# A nanobody against the phosphodiesterase CpdA

The surface this nanobody covers on CpdA, a 3',5'-cyclic AMP phosphodiesterase from Pseudomonadota, combines two helices bearing acidic side chains with loops and a short stretch of strand that offer backbone groups and nonpolar patches.

Target sequence: MPGFIQITDAHIVSPGALAYSRSDTAEALRRAVETINAKLPHWGGIDCAIVTGDLTDHGTPEEYAHFLSIMDELALPWLAIPGNHDQRDPMRKALAGASWLPDAGPLHWVRDFGPFSVIGLDTLLEGAHHGMLCDAGMAFLDTTLSAIGDQPAIVATHHPYIHTGIPAMDADNLRNGAGVIARLEAHPGPVRMVSGHVHRAVAGQLGRVTCQISPATCHAVLTDHRAGLDPHLVLEPGAVTLHRWVEQPGAGLVSDVIPTGIFPGPWPFED

Starting nanobody: QVQLVESGGGLVQPGRSLRLSCAASGYSRPIRRMAWYRQAPGKQRELVASITSKGYTNYADSVKGRFTISRDNGKNTVYLQMNSLKPEDTAVYYCNVRNGRYWGQGTQVTVSS

Predicted starting complex, target first:
């Protein structure tokens, strides 16, 4: 069964530093990599990981080198799109030579898994917290959806379009995401949108489009629905999301949030 | 600069075995994940197997049970033991490190009667 692991919002800082004086984001990413590597035999044929943005906290070359030093131990190949904390030029330079990486411009790509395709869309508007998909990105989406015919389509973005109820995060979502949803609604095959940014497991539905936000490998954003507040971080356990295609009737893409770390067990359901 | 030298390709009959090797050089630290990819004519390059410095492995479903990846961390050399070869295993096999950043030149494996 083909599938991928979504890794998101690693927020890697300089070696030895803590994000916001509290969050050891590098150790959290190491824990995620170890969790994936140890559990791969349990999951079967996972094709790759997809990093859905905010690889780094500030987009510096040093931070990308630090991110890569950790990801180099991941047993899976991986692809990435940037988030609002990333910078395109340092990211492209750090990832130079990767077969999926476009030579220039936004970091859009498509990956064929057989039963479905994933379309990575670069929603980074440099200098802004919110996301935007430029006209070239909308054209890329149009061309790619046409080329895959009736195949199931998964769009991956850093910025989600759904509203989570956390006002500060919703204000900084994918502001022109209505265009993405409209294109997915028009696609003849099954559709899904997967995202990061919010550092929480959130699911919603926009028409026939299932929208799913993956938790971060590091700290979470506190679920707080009160207006006018800045977001707050909470050191909840990090996670990754396992997405795999289930070929059974009435199935399709199944998504499973996997907490990272070592937990007591596993034990059989026996006394 | 990292350099990758592959060897062990060739022409073999179905059901036979080959062993590929790839030596990595030009770095000051052990290479972490090392991988084998393959590309058949008219197809995209696909992952065959990978192994991390801690020994975690991952295999494509099409080769699981027939192929075995291993490594010598002291030499930063990765091996692919390919047993029970089939005509559909015919491809150019590439060694890869750093998630697609560095590639070897490729070695041809041809399985035909």
């Amino acid at each position: 069964m083909p599938g991928f692991i979504q890794i998101t919002d690693a927020h890697i800082v300089s070696p030895g530093a803590l994000a916001y004086s509290r969050s050891d984001t590098a150790e959290a990413l190491r824990r995620a990599v170890e969790t994936i590597n140890a559990k791969l035999p349990h999951w079967g044929g996972i094709d790759c990981a997809i990093v859905t943005g905010d690889l780094t906290d500030h987009g510096t070359p040093e931070e990308y080198a630090h991110f890569l030093s950790i990801m180099d131990e991941l047993a899976l190949p991986w692809l990435a799109i940037p988030g609002n904390h990333d910078q395109r030029d340092p990211m492209r330079k750090a990832l130079a030579g990767a077969s999926w990486l476009p030579d220039a411009g936004p970091l859009h790509w498509v990956r064929d898994f057989g039963p479905f395709s994933v379309i990575g869309l670069d929603t980074l508007l440099e200098g802004a917290h919110h996301g935007m998909l430029c006209d070239a990105g909308m054209a890329f989406l149009d061309t790619t959806l046409s080329a895959i015919g009736d195949q199931p389509a998964i769009v991956a973005t850093h910025h989600p379009y759904i509203h989570t109820g956390i006002p500060a995060m919703d204000a900084d979502n994918l502001r022109n995401g209505a265009g993405v949803i409209a294109r997915l609604e028009a696609h003849p095959g099954p559709v899904r949108m997967v995202s990061g940014h919010v550092h929480r497991a959130v699911a919603g539905q926009l028409g026939r489009v299932t929208c799913q936000i993956s938790p971060a490998t590091c700290h979470a954003v506190l679920t707080d629905h009160r207006a006018g507040l800045d977001p707050h971080l909470v050191l909840e356990p990090g996670a990754v999301t396992l997405h795999r295609w289930v070929e059974q009737p009435g199935a399709g893409l199944v998504s499973d949030v996997i907490p990272t770390g070592i937990f007591p067990g596993p034990w059989p359901f026996e006394d | 600069q990292v350099q990758l030298v592959e060897s062990g390709g060739g022409l073999v009959q179905p059901g036979r075995s080959l062993r590929l090797s790839c030596a990595a050089s030009g770095y000051s630290r052990p290479i972490r994940r090392m991988a084998w990819y393959r590309q058949a004519p008219g197809k995209q390059r696909e992952l065959v197997a990978s192994i991390t410095s801690k020994g975690y492995t991952n295999y494509a479903d099409s080769v699981k049970g027939r192929f075995t990846i291993s490594r010598d961390n002291g030499k930063n050399t990765v091996y692919l033991q390919m047993n029970s070869l089939k005509p559909e295993d015919t491809a150019v096999y590439y060694c890869n490190v750093r998630n697609g950043r560095y590639w070897g030149q490729g070695t041809q494996v041809t399985v035909s009667s």

Every structure and change in binding here is computed, not measured. Residues are numbered sequentially along each chain, without an antibody scheme. Each round edits the working design, the best nanobody so far.

## The helix and loop contacts

Is Tyr56→His with Arg101→Gln an upgrade? No, it is predicted to be more of a sidegrade. In CDR2, histidine still rests against target Asn37 and Ala38 but lacks tyrosine's hydrogen bond to Glu34. In CDR3, glutamine keeps arginine's bond to the backbone of target Ala94 and adds contacts with Leu95 and Ala96. Loss and gain may cancel, and neither edit is kept.

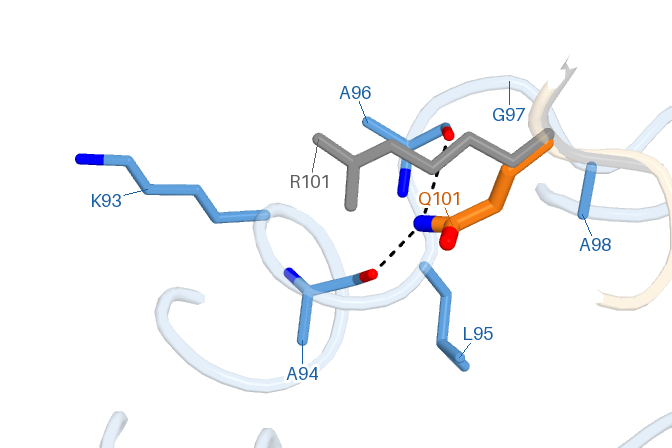
Arg101→Gln beside target Ala94, Leu95 and Ala96, with the old side chain gray, the new one orange and target residues blue. Only one of the repeated predictions is pictured each time, with dashes for its possible hydrogen bonds; the text counts only contacts that most of the models share.

Would I regret ordering Arg32→Ser, Arg33→Lys and Asn99→Gly? Probably; predicted binding gets far worse. The two CDR1 arginines lie along the target's Asp72–Pro77 stretch, and binder Asn99 hydrogen-bonds to the backbone of target Trp78. Shortening all three may remove too much contact, but the variant cannot be placed reliably and is dropped.

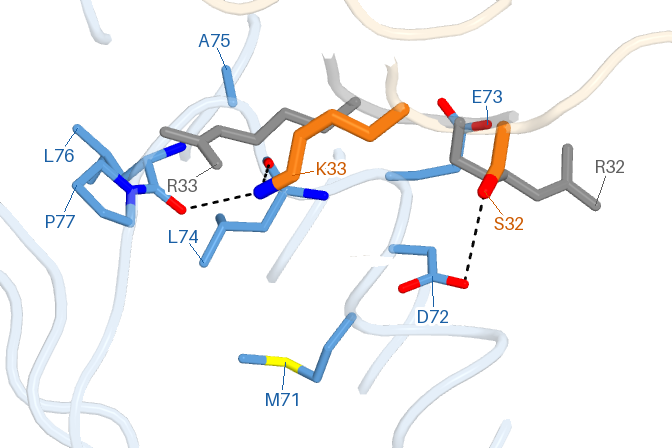
Arg33→Lys and Arg32→Ser along target Met71 to Pro77.

Is binding preserved, improved or reduced following Arg33→Tyr, Thr52→Leu and Lys54→Gly? Greatly reduced, in the prediction, with no dependable bound structure. Leucine cannot supply threonine's hydrogen bond to target Glu73, glycine cannot form lysine's salt bridge to Glu34, and tyrosine removes another positive charge near this acidic patch. Any of these could matter, and none is kept.

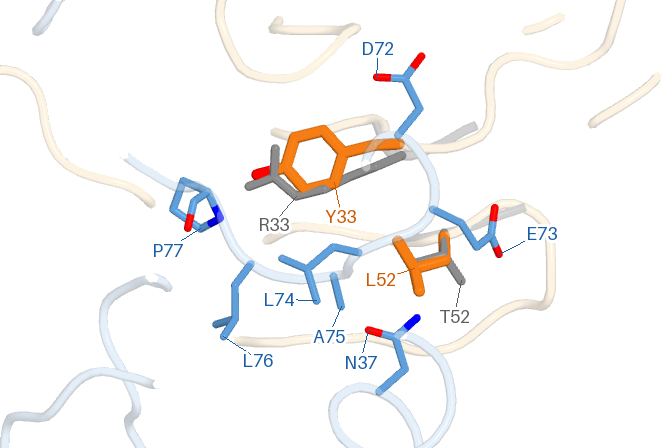
Arg33→Tyr and Thr52→Leu, laid onto the earlier pose, near target Asn37 and Asp72 to Pro77.

Is Asn58→Tyr with Gly100→Glu favourable or unfavourable for binding? Strongly favourable, as modelled. In CDR2, asparagine touches only target Leu40, whereas tyrosine also reaches Leu76 and hydrogen-bonds to the Ile46 backbone. In CDR3, glycine grazes target Gly97 and Ala98, while glutamate lies against Pro77. A ring with a polar tip plausibly suits leucines bordered by open backbone, though the edits' shares are unknown. Both enter the working design.

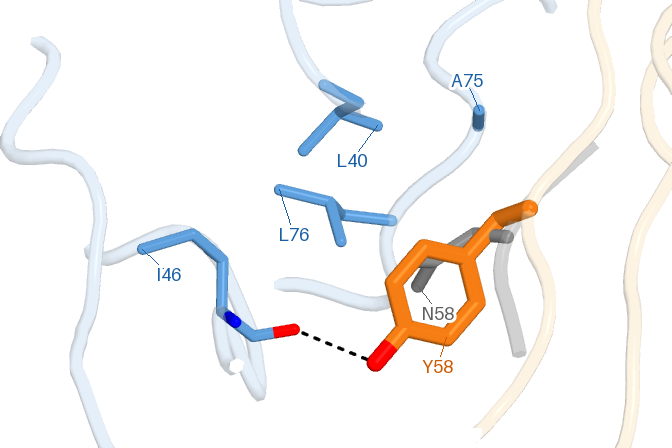
Asn58→Tyr among target Leu40, Ile46, Ala75 and Leu76.

How do Tyr56→Leu and Tyr58→Phe affect the bound state? It is predicted to be greatly destabilised. Leucine retains target Asn37 but loses Glu34 and Ala38. Phenylalanine, lacking a hydroxyl, loses the bond to target Ile46 and only skims Leu40 and Leu76. Binder Lys54 also loses its salt bridge. Both tyrosines stay.

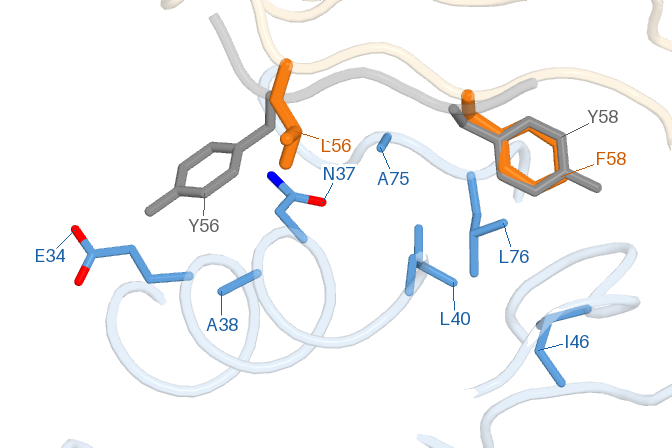
Tyr58→Phe and Tyr56→Leu near target Glu34, Asn37, Leu40 and Ile46.

## Around target Asp72 and Ala75

Which way does affinity move with Arg33→Tyr and Arg101→Ile? Sharply downward, by prediction. Binder Arg33 hydrogen-bonds to the target backbone at Ala75, and binder Arg101 does so at Ala94 and Ala96. A rigid ring and a nonpolar branch may be poor substitutes, though no trustworthy complex emerges to show it. The pair is discarded.

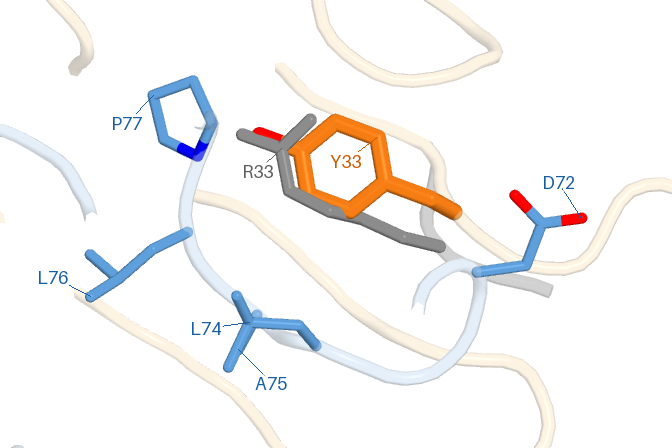
Arg33→Tyr beside target Asp72, Ala75 and Pro77.

Is Arg32→Lys with Arg98→His an upgrade? Yes, a predicted upgrade. Lysine lies against target Asp72 and Glu73 just as arginine does, while histidine in CDR3 trades a salt bridge with Asp72 for a glancing touch. These contacts do not explain the gain. Both edits carry forward.

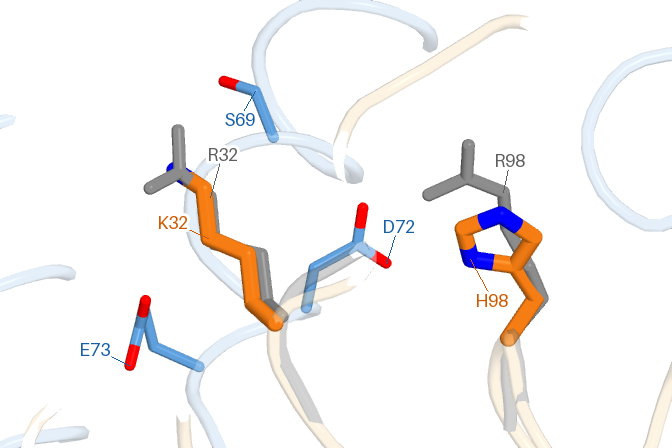
Arg32→Lys and Arg98→His near target Ser69, Asp72 and Glu73.

Would I regret ordering Ser50→Arg with Thr57→Phe? Probably; computed binding is far worse, and the variant's placement is uncertain. In CDR2, the small serine hydrogen-bonds to the backbone of target Ala75, where arginine may not fit. Threonine has no lasting target contact, but its replacement could also contribute. Neither edit is kept.

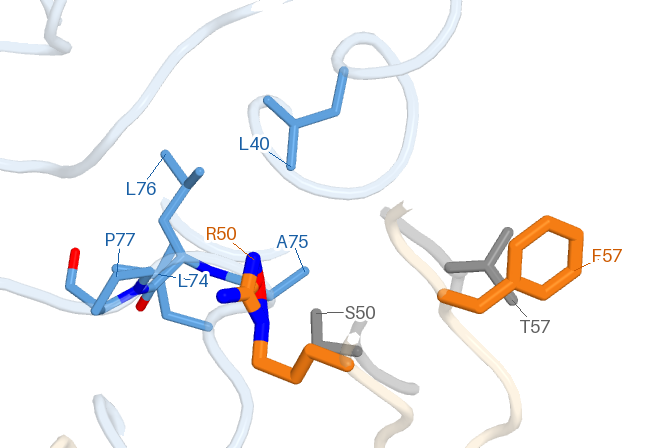
Ser50→Arg and Thr57→Phe with target Leu40 and Leu74 to Pro77.

## CDR1 and the target backbone

Is binding preserved, improved or reduced following Pro30→Leu, Arg33→Asn and Tyr56→His? Predicted binding is greatly reduced, and the new contacts cannot be read reliably. Proline only brushes target Asp72, but its rigidity may shape CDR1. Losing it could compound the loss of arginine's reach to target Pro77 and tyrosine's bond to Glu34. The working design stands.

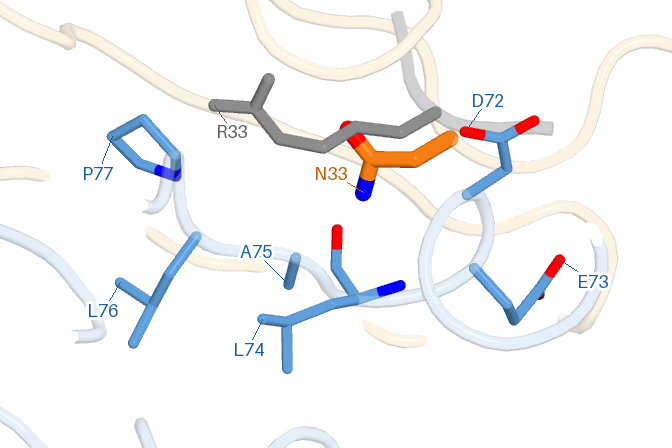
Arg33→Asn along target Asp72 to Pro77.

Are Ser28→Thr, Arg33→Asn and Tyr56→His together favourable or unfavourable? Unfavourable, as predicted. Neither side chain at binder position 28 steadily touches the target. Asparagine keeps the backbone pairing with target Asp72 and bonds to Leu74, but gives up arginine's contacts with Leu76 and Pro77. Histidine loses target Glu34. The set is dropped.

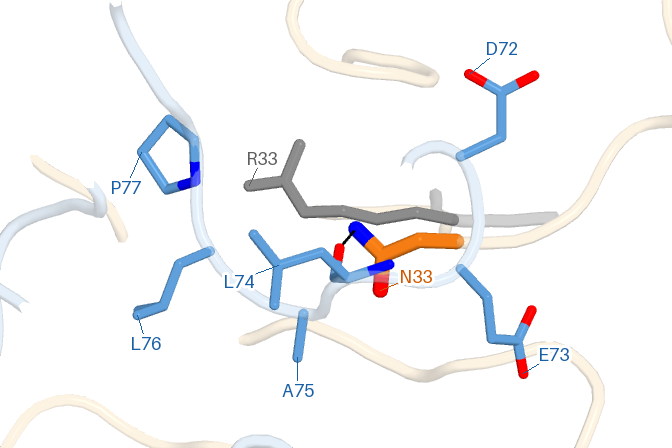
Arg33→Asn beside target Asp72, Glu73, Leu74 and Ala75.

How do just Arg33→Asn and Tyr56→His affect the bound state? The modelled complex is destabilised. Asparagine again favours target Glu73 and Leu74 over Leu76 and Pro77, and histidine again misses Glu34. This suggests that the previous round's threonine matters little. The pair is not kept.

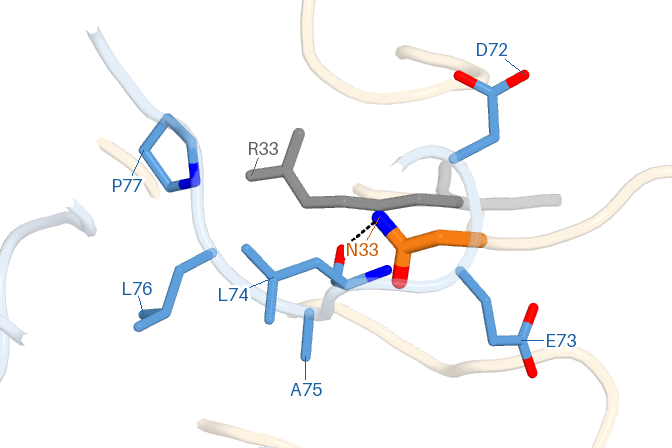
Arg33→Asn facing target Asp72 to Pro77.

Which way does affinity move with Arg33→Asn alone? Downward, in the prediction. The backbone pairing with target Asp72 survives, and the other hydrogen bond shifts from Ala75 to Leu74. The shorter side chain no longer lies across target Ala75, Leu76 and Pro77, a likely cost in this setting. Arginine stays.

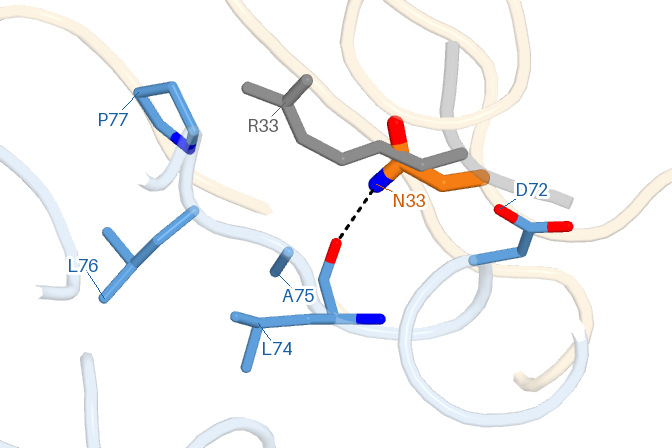
Arg33→Asn with target Asp72 and Leu74 to Pro77.

Is Arg29→Gly with Arg33→Asn and Tyr56→His an upgrade? Yes, a computed upgrade. Glycine gives up a salt bridge to target Asp72, asparagine settles against Glu73 and Leu74, and histidine touches Asn37 and Ala38. Binder Asn99 moves its hydrogen bond from the backbone of target Trp78 to that of Leu74.

Because the other two edits fare worse without it, Arg29→Gly makes the difference here. A lost salt bridge does not explain that; perhaps glycine lets CDR1 relax around the asparagine. All three join the working design.

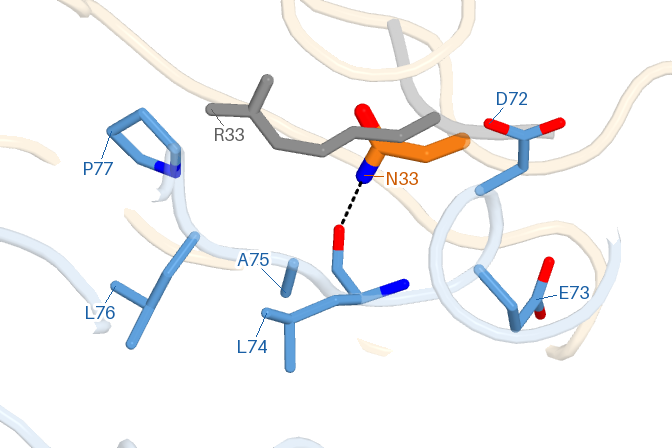
Arg33→Asn near target Asp72, Glu73 and Leu74.

## The CDR3 and CDR2 sides

Would I regret ordering Glu100→Leu? No, it improves predicted binding. In the working design, glutamate hydrogen-bonds to target Ser99; leucine instead rests against target Trp78. A nonpolar side chain probably suits that aromatic neighbour and avoids the cost of partly burying a charge. Leucine is kept.

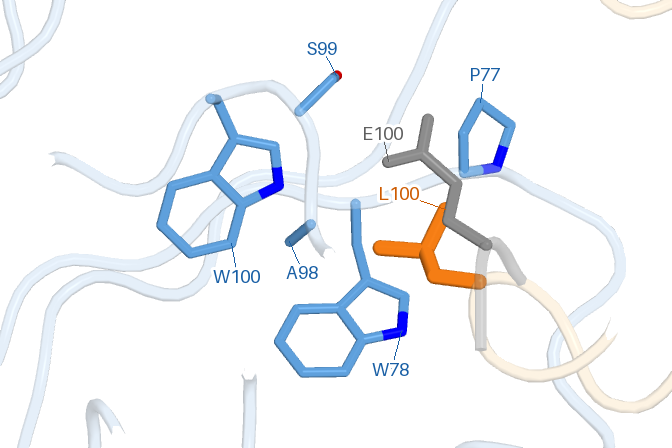
Glu100→Leu near target Pro77, Trp78 and Ser99.

Is binding preserved, improved or reduced following Thr52→Tyr and His98→Tyr? Greatly reduced, as modelled. Threonine sits against target Asn37 and histidine against Asp72. Larger rings may crowd either spot, although there is no reliable structure to check. Both edits are dropped.

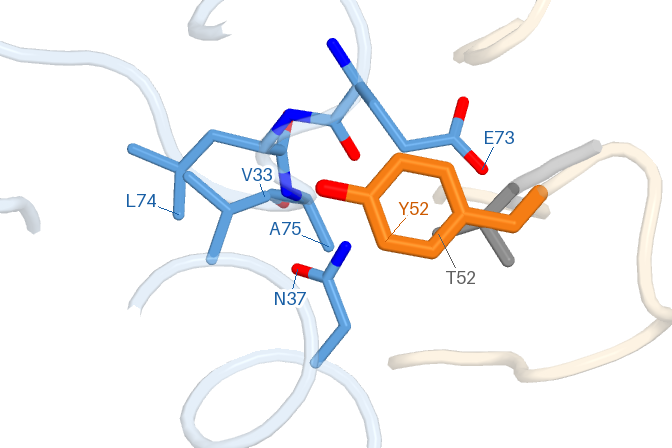
Thr52→Tyr, laid onto the earlier pose, near target Asn37, Glu73 and Ala75.

Is Ser50→Gly with Ser53→Ala favourable or unfavourable? Strongly unfavourable, by prediction, leaving the bound arrangement unresolved. These CDR2 serines hydrogen-bond to the target's Ala75 backbone and to Glu73, respectively. Removing both hydroxyls probably loosens the loop's hold, and the serines stay.

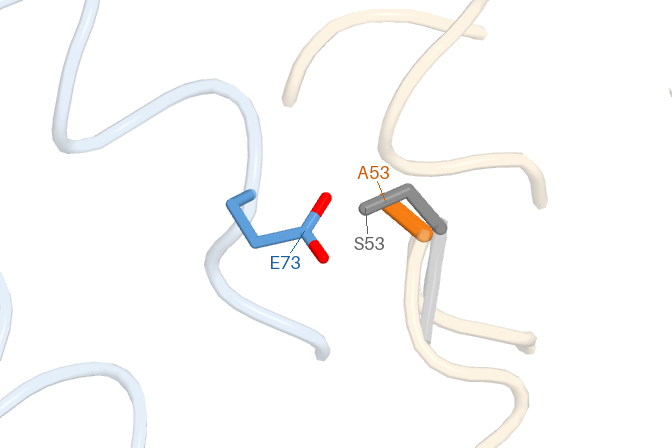
Ser53→Ala, laid onto the earlier pose, beside target Glu73.

How do Ser50→Gly and Tyr58→Lys affect the bound state? It is predicted to be greatly destabilised. Glycine loses serine's contact with target Ala75. Lysine still reaches target Ile46 and Leu76, but loses tyrosine's contact with Leu40 and its bond to the Gly45 backbone. Either loss could be responsible, and neither edit is kept.

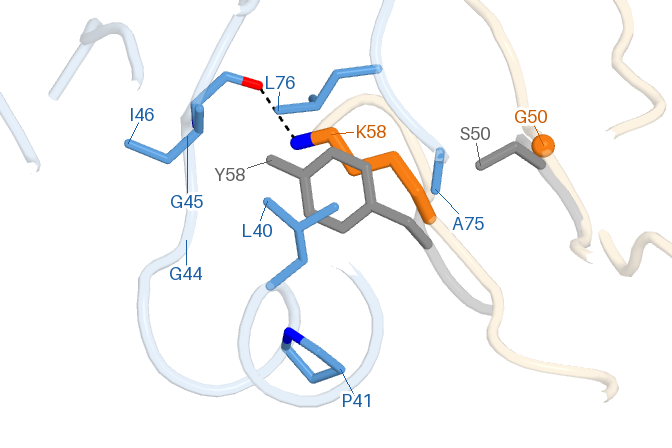
Tyr58→Lys and Ser50→Gly near target Leu40, Gly45, Ile46, Ala75 and Leu76.

## The whole interface

The best design carries Arg29→Gly, Arg32→Lys, Arg33→Asn, Tyr56→His, Asn58→Tyr, Arg98→His and Gly100→Leu. It is predicted to bind far better than the start, through a confidently modelled interface.

Final nanobody: QVQLVESGGGLVQPGRSLRLSCAASGYSGPIKNMAWYRQAPGKQRELVASITSKGHTYYADSVKGRFTISRDNGKNTVYLQMNSLKPEDTAVYYCNVHNLRYWGQGTQVTVSS

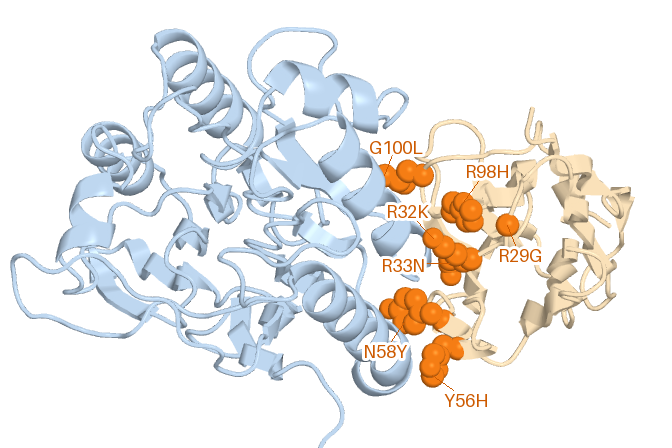
The final complex, with the target pale blue, the binder pale orange and side chains that differ from the start as orange spheres.

In CDR2, the predictions favour Tyr58, whose ring meets target Leu40 and Leu76 and whose hydroxyl can reach the nearby backbone. They favour small hydroxyl-bearing residues at binder positions 50, 52 and 53, with Lys54 and a polar ring at 56 facing target Glu34. In CDR3, leucine at 100 is preferred to glutamate beside target Trp78.

Binder position 33 pairs its backbone with target Asp72, and its preferred side chain depends on context: asparagine loses to arginine as a lone edit, yet works alongside binder Gly29 and His56. Despite the acidic patch, more positive charge is not automatically favoured, since the best design sheds four arginines. Judging from combined edits, the predictions argue against bulky residues at binder positions 50 and 52, tyrosine at 33, and stripping the hydroxyls from 50, 53 and 58.